The target is transcription elongation factor GreAB from Planctomycetota.

Target sequence: MDPSDTILSTIDYARLQPLVRDAIVSGSTPQYLIAALEAKLKHARVVEPEQMPADVVTMNSQVRVRDLDIDEVETYTLVYPSFADIAEGNLSVLTPIGAGVLGHVKGATIDMELPYGFSRVRIEDVHFQPESVGQYDV

Starting minibinder sequence: MLSEEEREERRREARLAAVEEMAEFIEEKISDGSYEEFLRLAREYEEETGEELTNFELTYFFAVWLEIVARRR

Predicted complex (target, then binder):
């Protein structure tokens, strides 16, 4: 998927910039994830939250993801790292899947590089998107 | 035949069990919190369990590792 196909709300755009800068400094986030997020920030179509299409994965959206190589599904809530809790399904945006799905639409296929592999995942559904119900500061 | 709700619950239960096991493994072995350490621990985990991590399981392992690193800093 092309980073220029990414749609971000003005709120997500503003919050993600310092997050990416902090991730660069920390050294725990691999460079390829940082680069992916930087490309999204640079090329994204930035829209007001009220104008966000309902089927786009935004921060705090609940998303169903299918791994196309093994035909398995998982449901996550995509969160900022301080709210990460993978046991509860709260997946940080600073993960391969999180960084990959952010800003893409239902039905999109994402080609992802992994530490020792490659994967294709598809966004099967956006179960809950905060913007679609007027929740812009979650 | 399982309903979609029952399949989702089974997936959630499997995730919780995996995450708990992974957290115990990482807590016992983590040292410097570098990305290279993460890669090494993931390989060690595969060796101990005898199974390769799927992409979702690798995601769980990475997510747990990040949460532990954040807590230790």
């Amino acid at each position: 998927m092309d980073p220029s196909d990414t749609i971000l709300s003005t709120i997500d755009y503003a919050r993600l910039q310092p997050l990416v800068r902090d991730a660069i400094v920390s050294g725990s986030t691999p460079q390829y994830l940082i680069a992916a997020l930087e490309a999204k920030l640079k090329h994204a179509r930035v829209v007001e939250p009220e104008q966000m299409p309902a089927d786009v994965v935004t921060m705090n959206s609940q998303v169903r993801v299918r791994d196309l190589d093994i035909d398995e599904v998982e449901t996550y809530t995509l969160v900022y790292p301080s709210f990460a809790d993978i046991a509860e399904g709260n997946l940080s945006v600073l993960t391969p899947i999180g960084a990959g799905v952010l800003g893409h639409v239902k039905g999109a296929t994402i080609d992802m590089e992994l530490p020792y592999g490659f994967s294709r995942v598809r966004i099967e559904d956006v179960h809950f998107q905060p913007e679609s119900v007027g929740q812009y500061d979650v | 035949m399982l309903s979609e709700e029952e399949r989702e619950e089974r997936r959630r239960e499997a995730r919780l069990a995996a995450v708990e096991e992974m957290a115990e493994f990482i807590e016992e072995k983590i040292s410097d919190g570098s990305y290279e350490e993460f890669l090494r621990l993931a390989r060690e985990y595969e060796e101990e369990t005898g199974e390769e991590l799927t992409n979702f399981e690798l995601t769980y392992f990475f997510a747990v590792w990040l949460e532990i690193v954040a807590r230790r800093r």

All structures and effects on binding described here are computational predictions, not laboratory measurements.

The first variant, F56I/E67N, is predicted to bind about as well as the starting design, which remains the template. In binder helix 3, F56 spreads across target V65, D67, E72, V73, E74, Y76 and I97, whereas isoleucine rests only against E72. N67 gives up the glutamate's hydrogen bonds to the backbone of target D85 and I86. Relief of repulsion from D85 may offset these losses, but the contacts do not fully explain the tie.

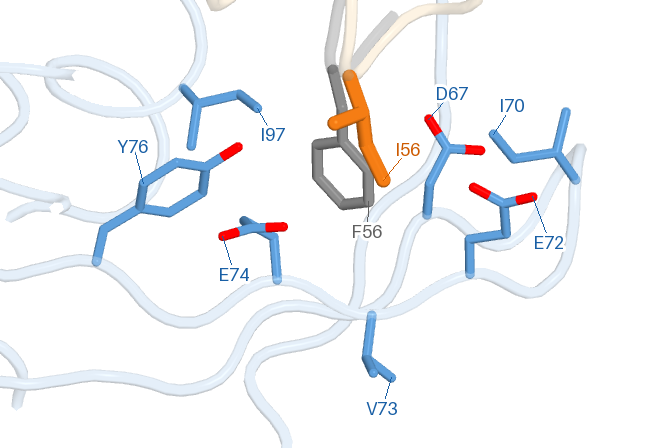
F56I beside target E72, E74, Y76 and I97, with the old side chain gray, the new one orange and target residues blue. Only one of the repeated predictions is pictured each time, with dashes for its possible hydrogen bonds; the text follows the consensus of the predictions, so the two can differ.

Y35K/A63I is predicted to impair binding and is set aside. In binder helix 2, Y35 lies against target P30, while lysine finds no steady partner. In helix 3, I63 keeps the alanine's contact with target I86 and also reaches T95. Either the loss of the ring or crowding by the branched side chain could be responsible.

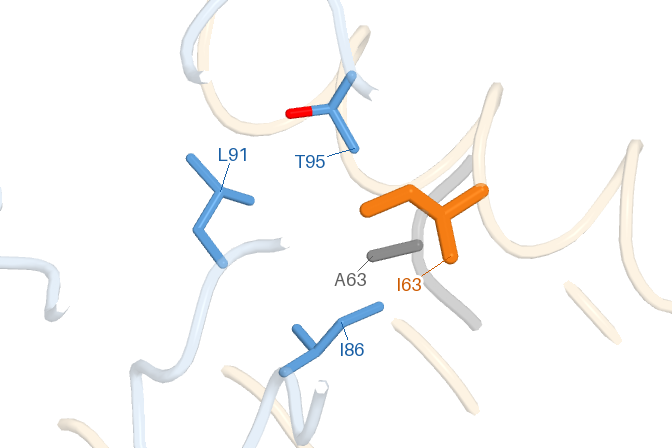
A63I with target I86, L91 and T95.

E4L/F56H leaves the modelled interaction essentially unchanged, and the template stands. Leucine in binder helix 1 cannot keep the salt bridge from E4 to target R64, and histidine only skims the surface that F56 covers. Neither original side chain appears essential, however convincing its contacts look.

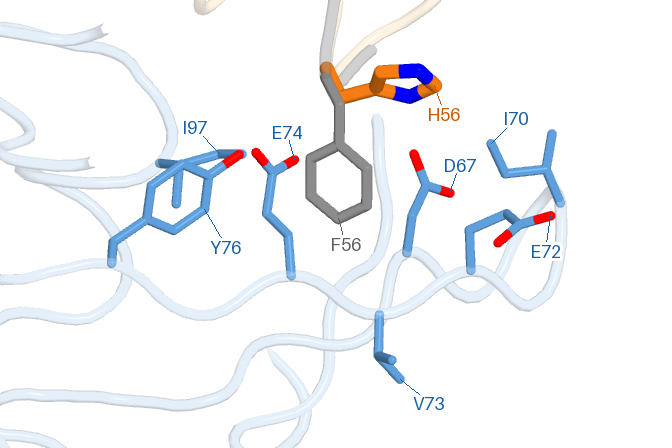
F56H among target D67, I70, E74 and Y76.

A42F/T59V is expected to enhance affinity and becomes the template. Both binder positions keep their partners: residue 42 in helix 2 meets target Y116, and residue 59 in helix 3 meets target I97. Phenylalanine offers the tyrosine a broader nonpolar face, while valine keeps threonine's shape but exchanges its hydroxyl for a methyl group. Better hydrophobic matching is a plausible cause, though the two contributions cannot be separated.

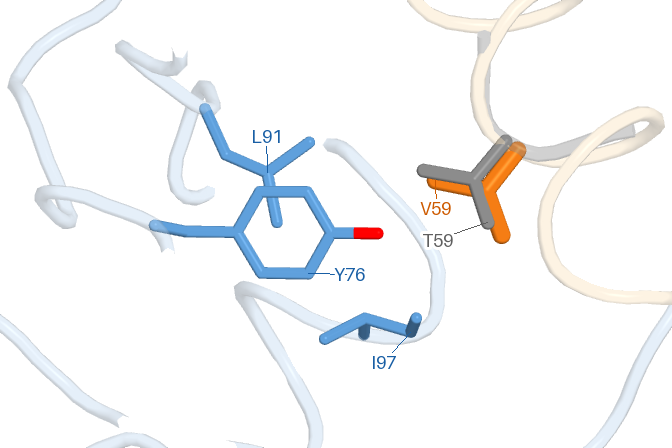
T59V with target Y76, L91 and I97.

With L16K/V64T, the modelled interaction gets stronger, and both substitutions are carried forward. In binder helix 1, lysine preserves the leucine's contact with target A87 and adds a salt bridge to E88. Its hydrocarbon stem and charged tip seem well suited to these neighbors. Binder residue 64 only grazes target I86 before and after, so the salt bridge is the more visible explanation, although it is not tested alone.

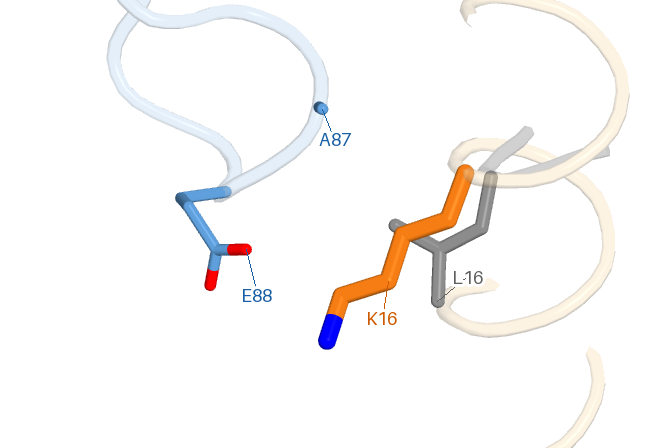
L16K next to target A87 and E88.

N55Y/F62A is expected to be a much weaker binder and is discarded. Near the start of binder helix 3, N55 hydrogen-bonds to target D67 and S119; tyrosine touches a wider area but makes neither bond. Farther along, F62 covers target P30, L33 and P96, whereas alanine scarcely reaches P96. The variant probably suffers from losing the polar anchor, the hydrophobic cover or both.

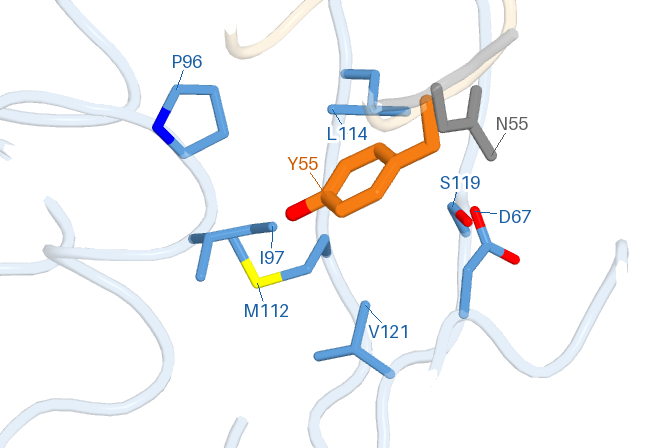
N55Y among target D67, I97, L114, S119 and V121.

E67P/R73E ranks far lower than the template and is not kept. In the template, binder E67 hydrogen-bonds to the backbone of target D85 and I86, and the binder's terminal R73 bonds to target S26 and S28. The variant cannot be placed reliably, so its contacts are unknown. Proline may distort helix 3, which would explain why asparagine is tolerated at the same position, but the charge reversal at residue 73 may also matter.

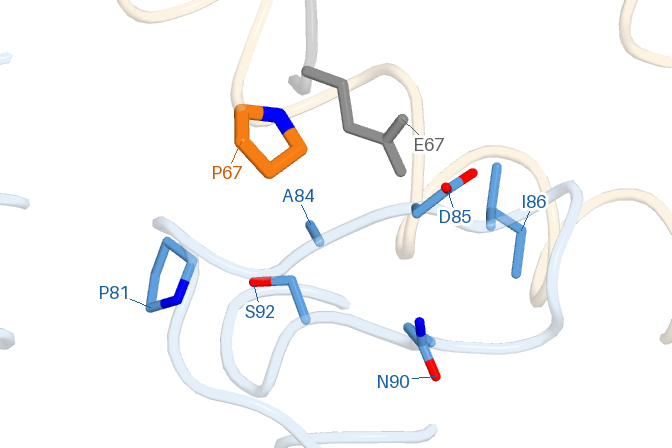
E67P near target A84, D85 and I86, with the variant superimposed on the template's pose.

R15L/A63V is expected to reduce affinity sharply, so the template is retained. R15, in binder helix 1, forms a salt bridge with target E74 and hydrogen bonds to the backbone of I86 and A87. Leucine can do neither, which is a likely cost. However, binder V63 reaches target T95 just as isoleucine does, so a branched residue here may share the blame.

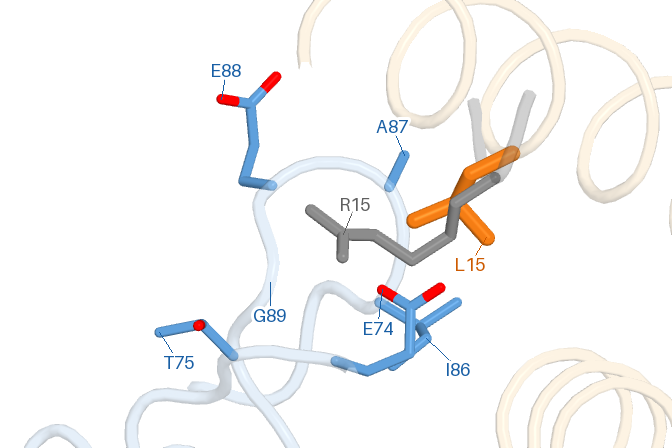
R15L with target E74, I86 and A87.

The modelled interaction gets weaker with R11A/V19A, and this helix 1 pair is dropped. Binder A11 removes a positive charge near target R64 but retains little of the arginine's contact with V73. Binder A19 still meets target A87 but loses I86, and the salt bridge from binder E4 to target R64 also disappears. The lost contacts apparently outweigh any relief of repulsion.

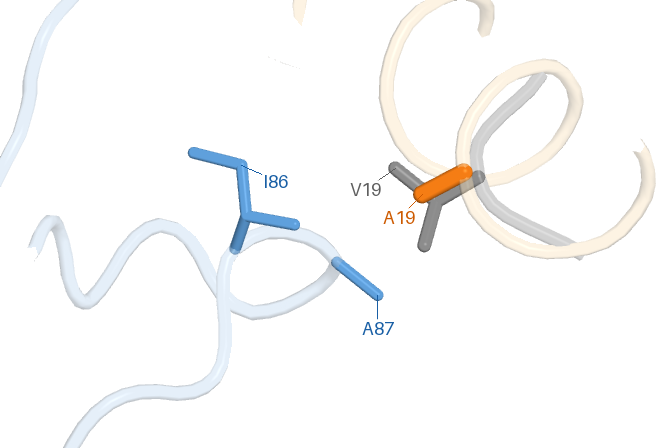
V19A beside target I86 and A87.

L58A/F62K is predicted to impair binding severely and is not adopted. Binder L58 rests against target P115, which alanine only brushes. Binder K62 keeps contact with target P96 and hydrogen-bonds to Y32, but loses the ring's contacts with P30 and L33. As with the variant containing F62A, the result suggests that this patch prefers a substantial nonpolar partner, though neither variant changes position 62 alone.

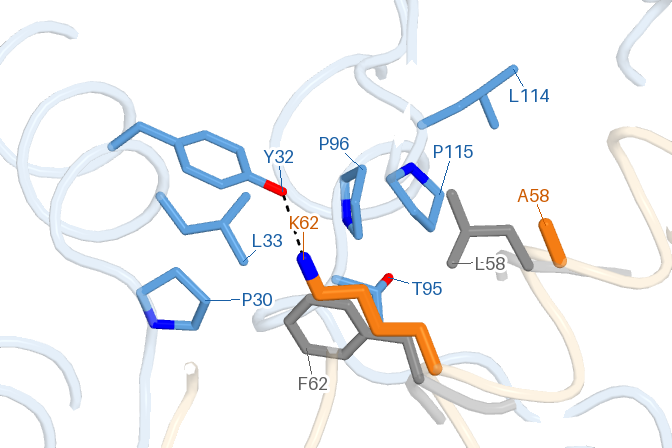
F62K and L58A with target P30, Y32, L33, P96 and P115.

S34V/L66Q is expected to be a stronger binder and takes over as the template. In binder helix 3, L66 simply leans against target L94, whereas glutamine hydrogen-bonds to the backbone of both S28 and L94. Its amide thus links two target loops through polar groups that leucine cannot satisfy. This may account for the gain, although V34, in a binder loop, could contribute despite having only the same glancing contact with target G27 as serine.

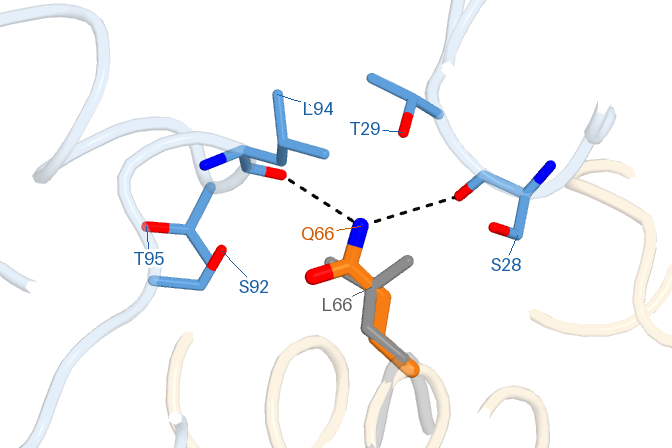
L66Q among target S28, T29, L94 and T95.

K16E/Y60E ranks far lower, leaving the template in place. The substitutions remove the binder lysine that pairs with target E88 and the tyrosine that hydrogen-bonds to target E74 and lies against I86. No dependable pose emerges for the variant. Judging from the template, each new glutamate would face an acidic target residue, so charge repulsion is a reasonable inference.

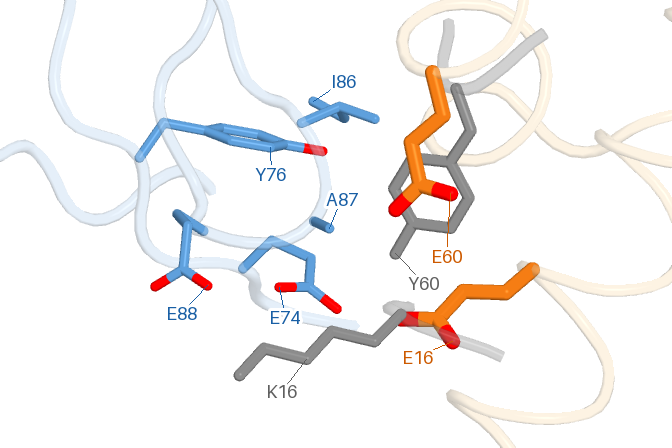
Y60E and K16E with target E74, I86, A87 and E88.

R15H/F56L is expected to reduce affinity and is set aside. Binder H15 still hydrogen-bonds to target E74, but this shorter, mostly neutral side chain loses the salt bridge and the backbone bonds to I86 and A87. Binder L56 makes only faint contacts where phenylalanine sits broadly. Because variants with isoleucine or histidine at position 56 hold their rank, suspicion falls mainly on the loss of arginine.

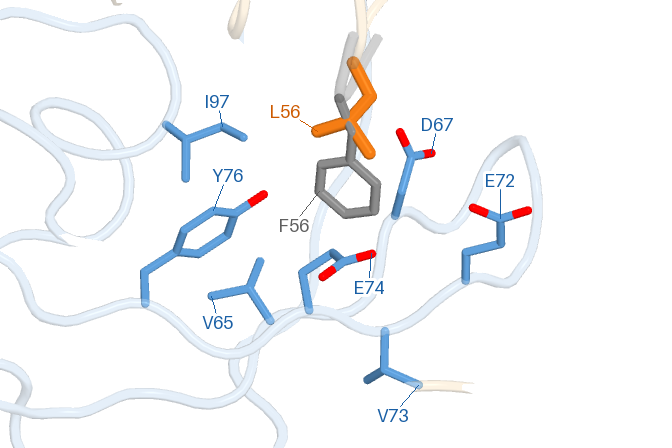
F56L among target D67, E74, Y76 and I97.

Y35S/L58M is predicted to impair binding, and the template again stands. Binder S35 retains the tyrosine's contact with target P30 and the backbone-to-backbone hydrogen bond with G27. Binder M58 keeps the leucine's contacts with target P115 and Y116 and adds L114. With the old partners all preserved, the contacts do not explain the decline.

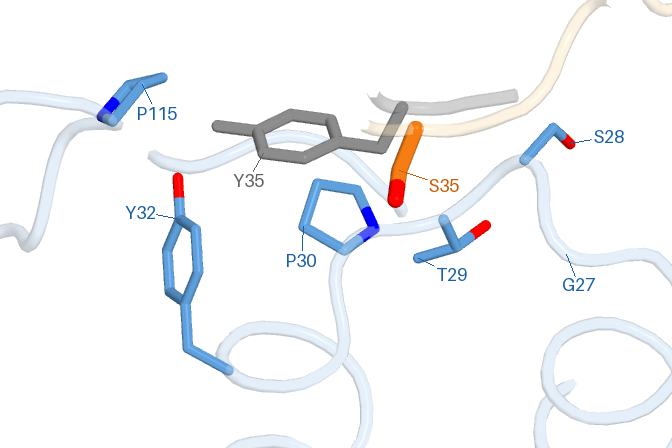
Y35S near target G27, S28 and P30.

Y60T/F62L makes no appreciable difference to predicted binding and is not carried forward. Binder T60 loses the tyrosine's hydrogen bond to target E74 and hardly reaches I86. Binder L62 stays against target P96 but gives up P30 and T95. Leucine may preserve enough nonpolar bulk where alanine and lysine do not, and position 60 seems to accept a small neutral residue more readily than an acidic one.

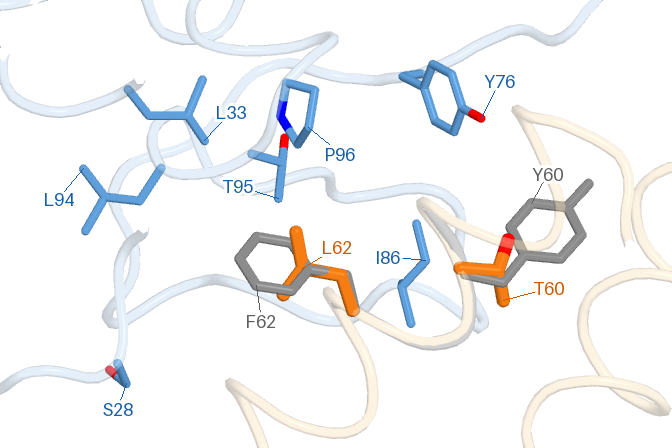
F62L and Y60T with target Y76, I86, T95 and P96.

With F38Y/R73Y, the modelled interaction gets much weaker, and the pair is rejected. In the template, binder F38 in helix 2 lightly touches target P115, and binder R73 hydrogen-bonds to the backbone of target S26. Neither tyrosine holds a steady contact, and binder N55 and L58 lose touch with target L114 and P115, respectively. Both variants that replace R73 fare poorly, suggesting that it secures the binder's end, but the added hydroxyl at position 38 could also disturb the fit.

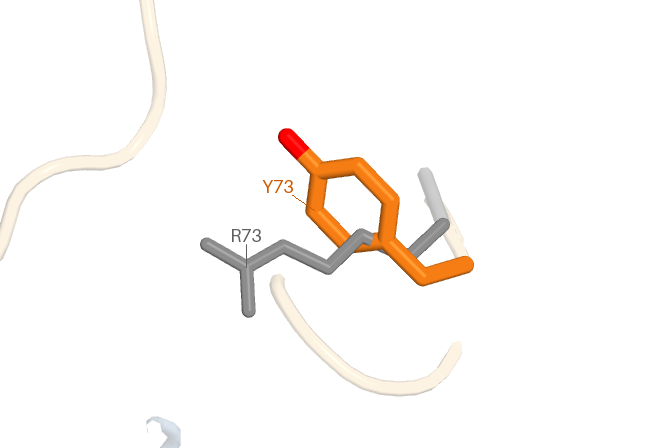
R73Y, with the template superimposed on the variant's pose and no target residue close enough to be drawn.

The best design combines A42F/T59V, L16K/V64T and S34V/L66Q. It ranks far higher than the starting design, and its interface is predicted with confidence.

Final sequence: MLSEEEREERRREARKAAVEEMAEFIEEKISDGVYEEFLRLFREYEEETGEELTNFELVYFFATWQEIVARRR

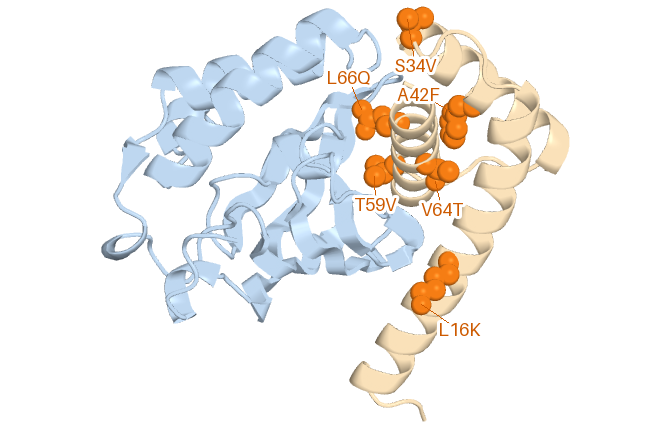
The whole final complex, with the target pale blue, the binder pale orange and side chains that differ from the start as orange spheres.

Against this target, the predictions favor a nonpolar center bordered by well-placed polar groups. Binder F42 and L58 cover the target loop containing P115 and Y116, binder V59 meets target I97, and binder V19 meets target I86 and A87. Binder position 62 suits a sizable hydrophobic residue, phenylalanine or leucine, against target P96, while position 63 appears best left as alanine.

Around this center, the favored design places the binder's basic R15 and K16 opposite the target's acidic E74 and E88. It also offers hydrogen bonds from binder N55 to target D67 and S119, from binder Q66 to the backbone of target S28 and L94, and from binder R73 to the backbone of target S26. Binder E4, F56 and Y60 are more replaceable than their contacts imply.

The predictions argue against acidic residues at binder positions 16 and 60, proline at 67, alanine or lysine at 62, trimming R11 and V19 together, and replacing R15, Y35 or R73. Because the substitutions come in pairs, each single-position preference remains an inference, best supported where different variants agree.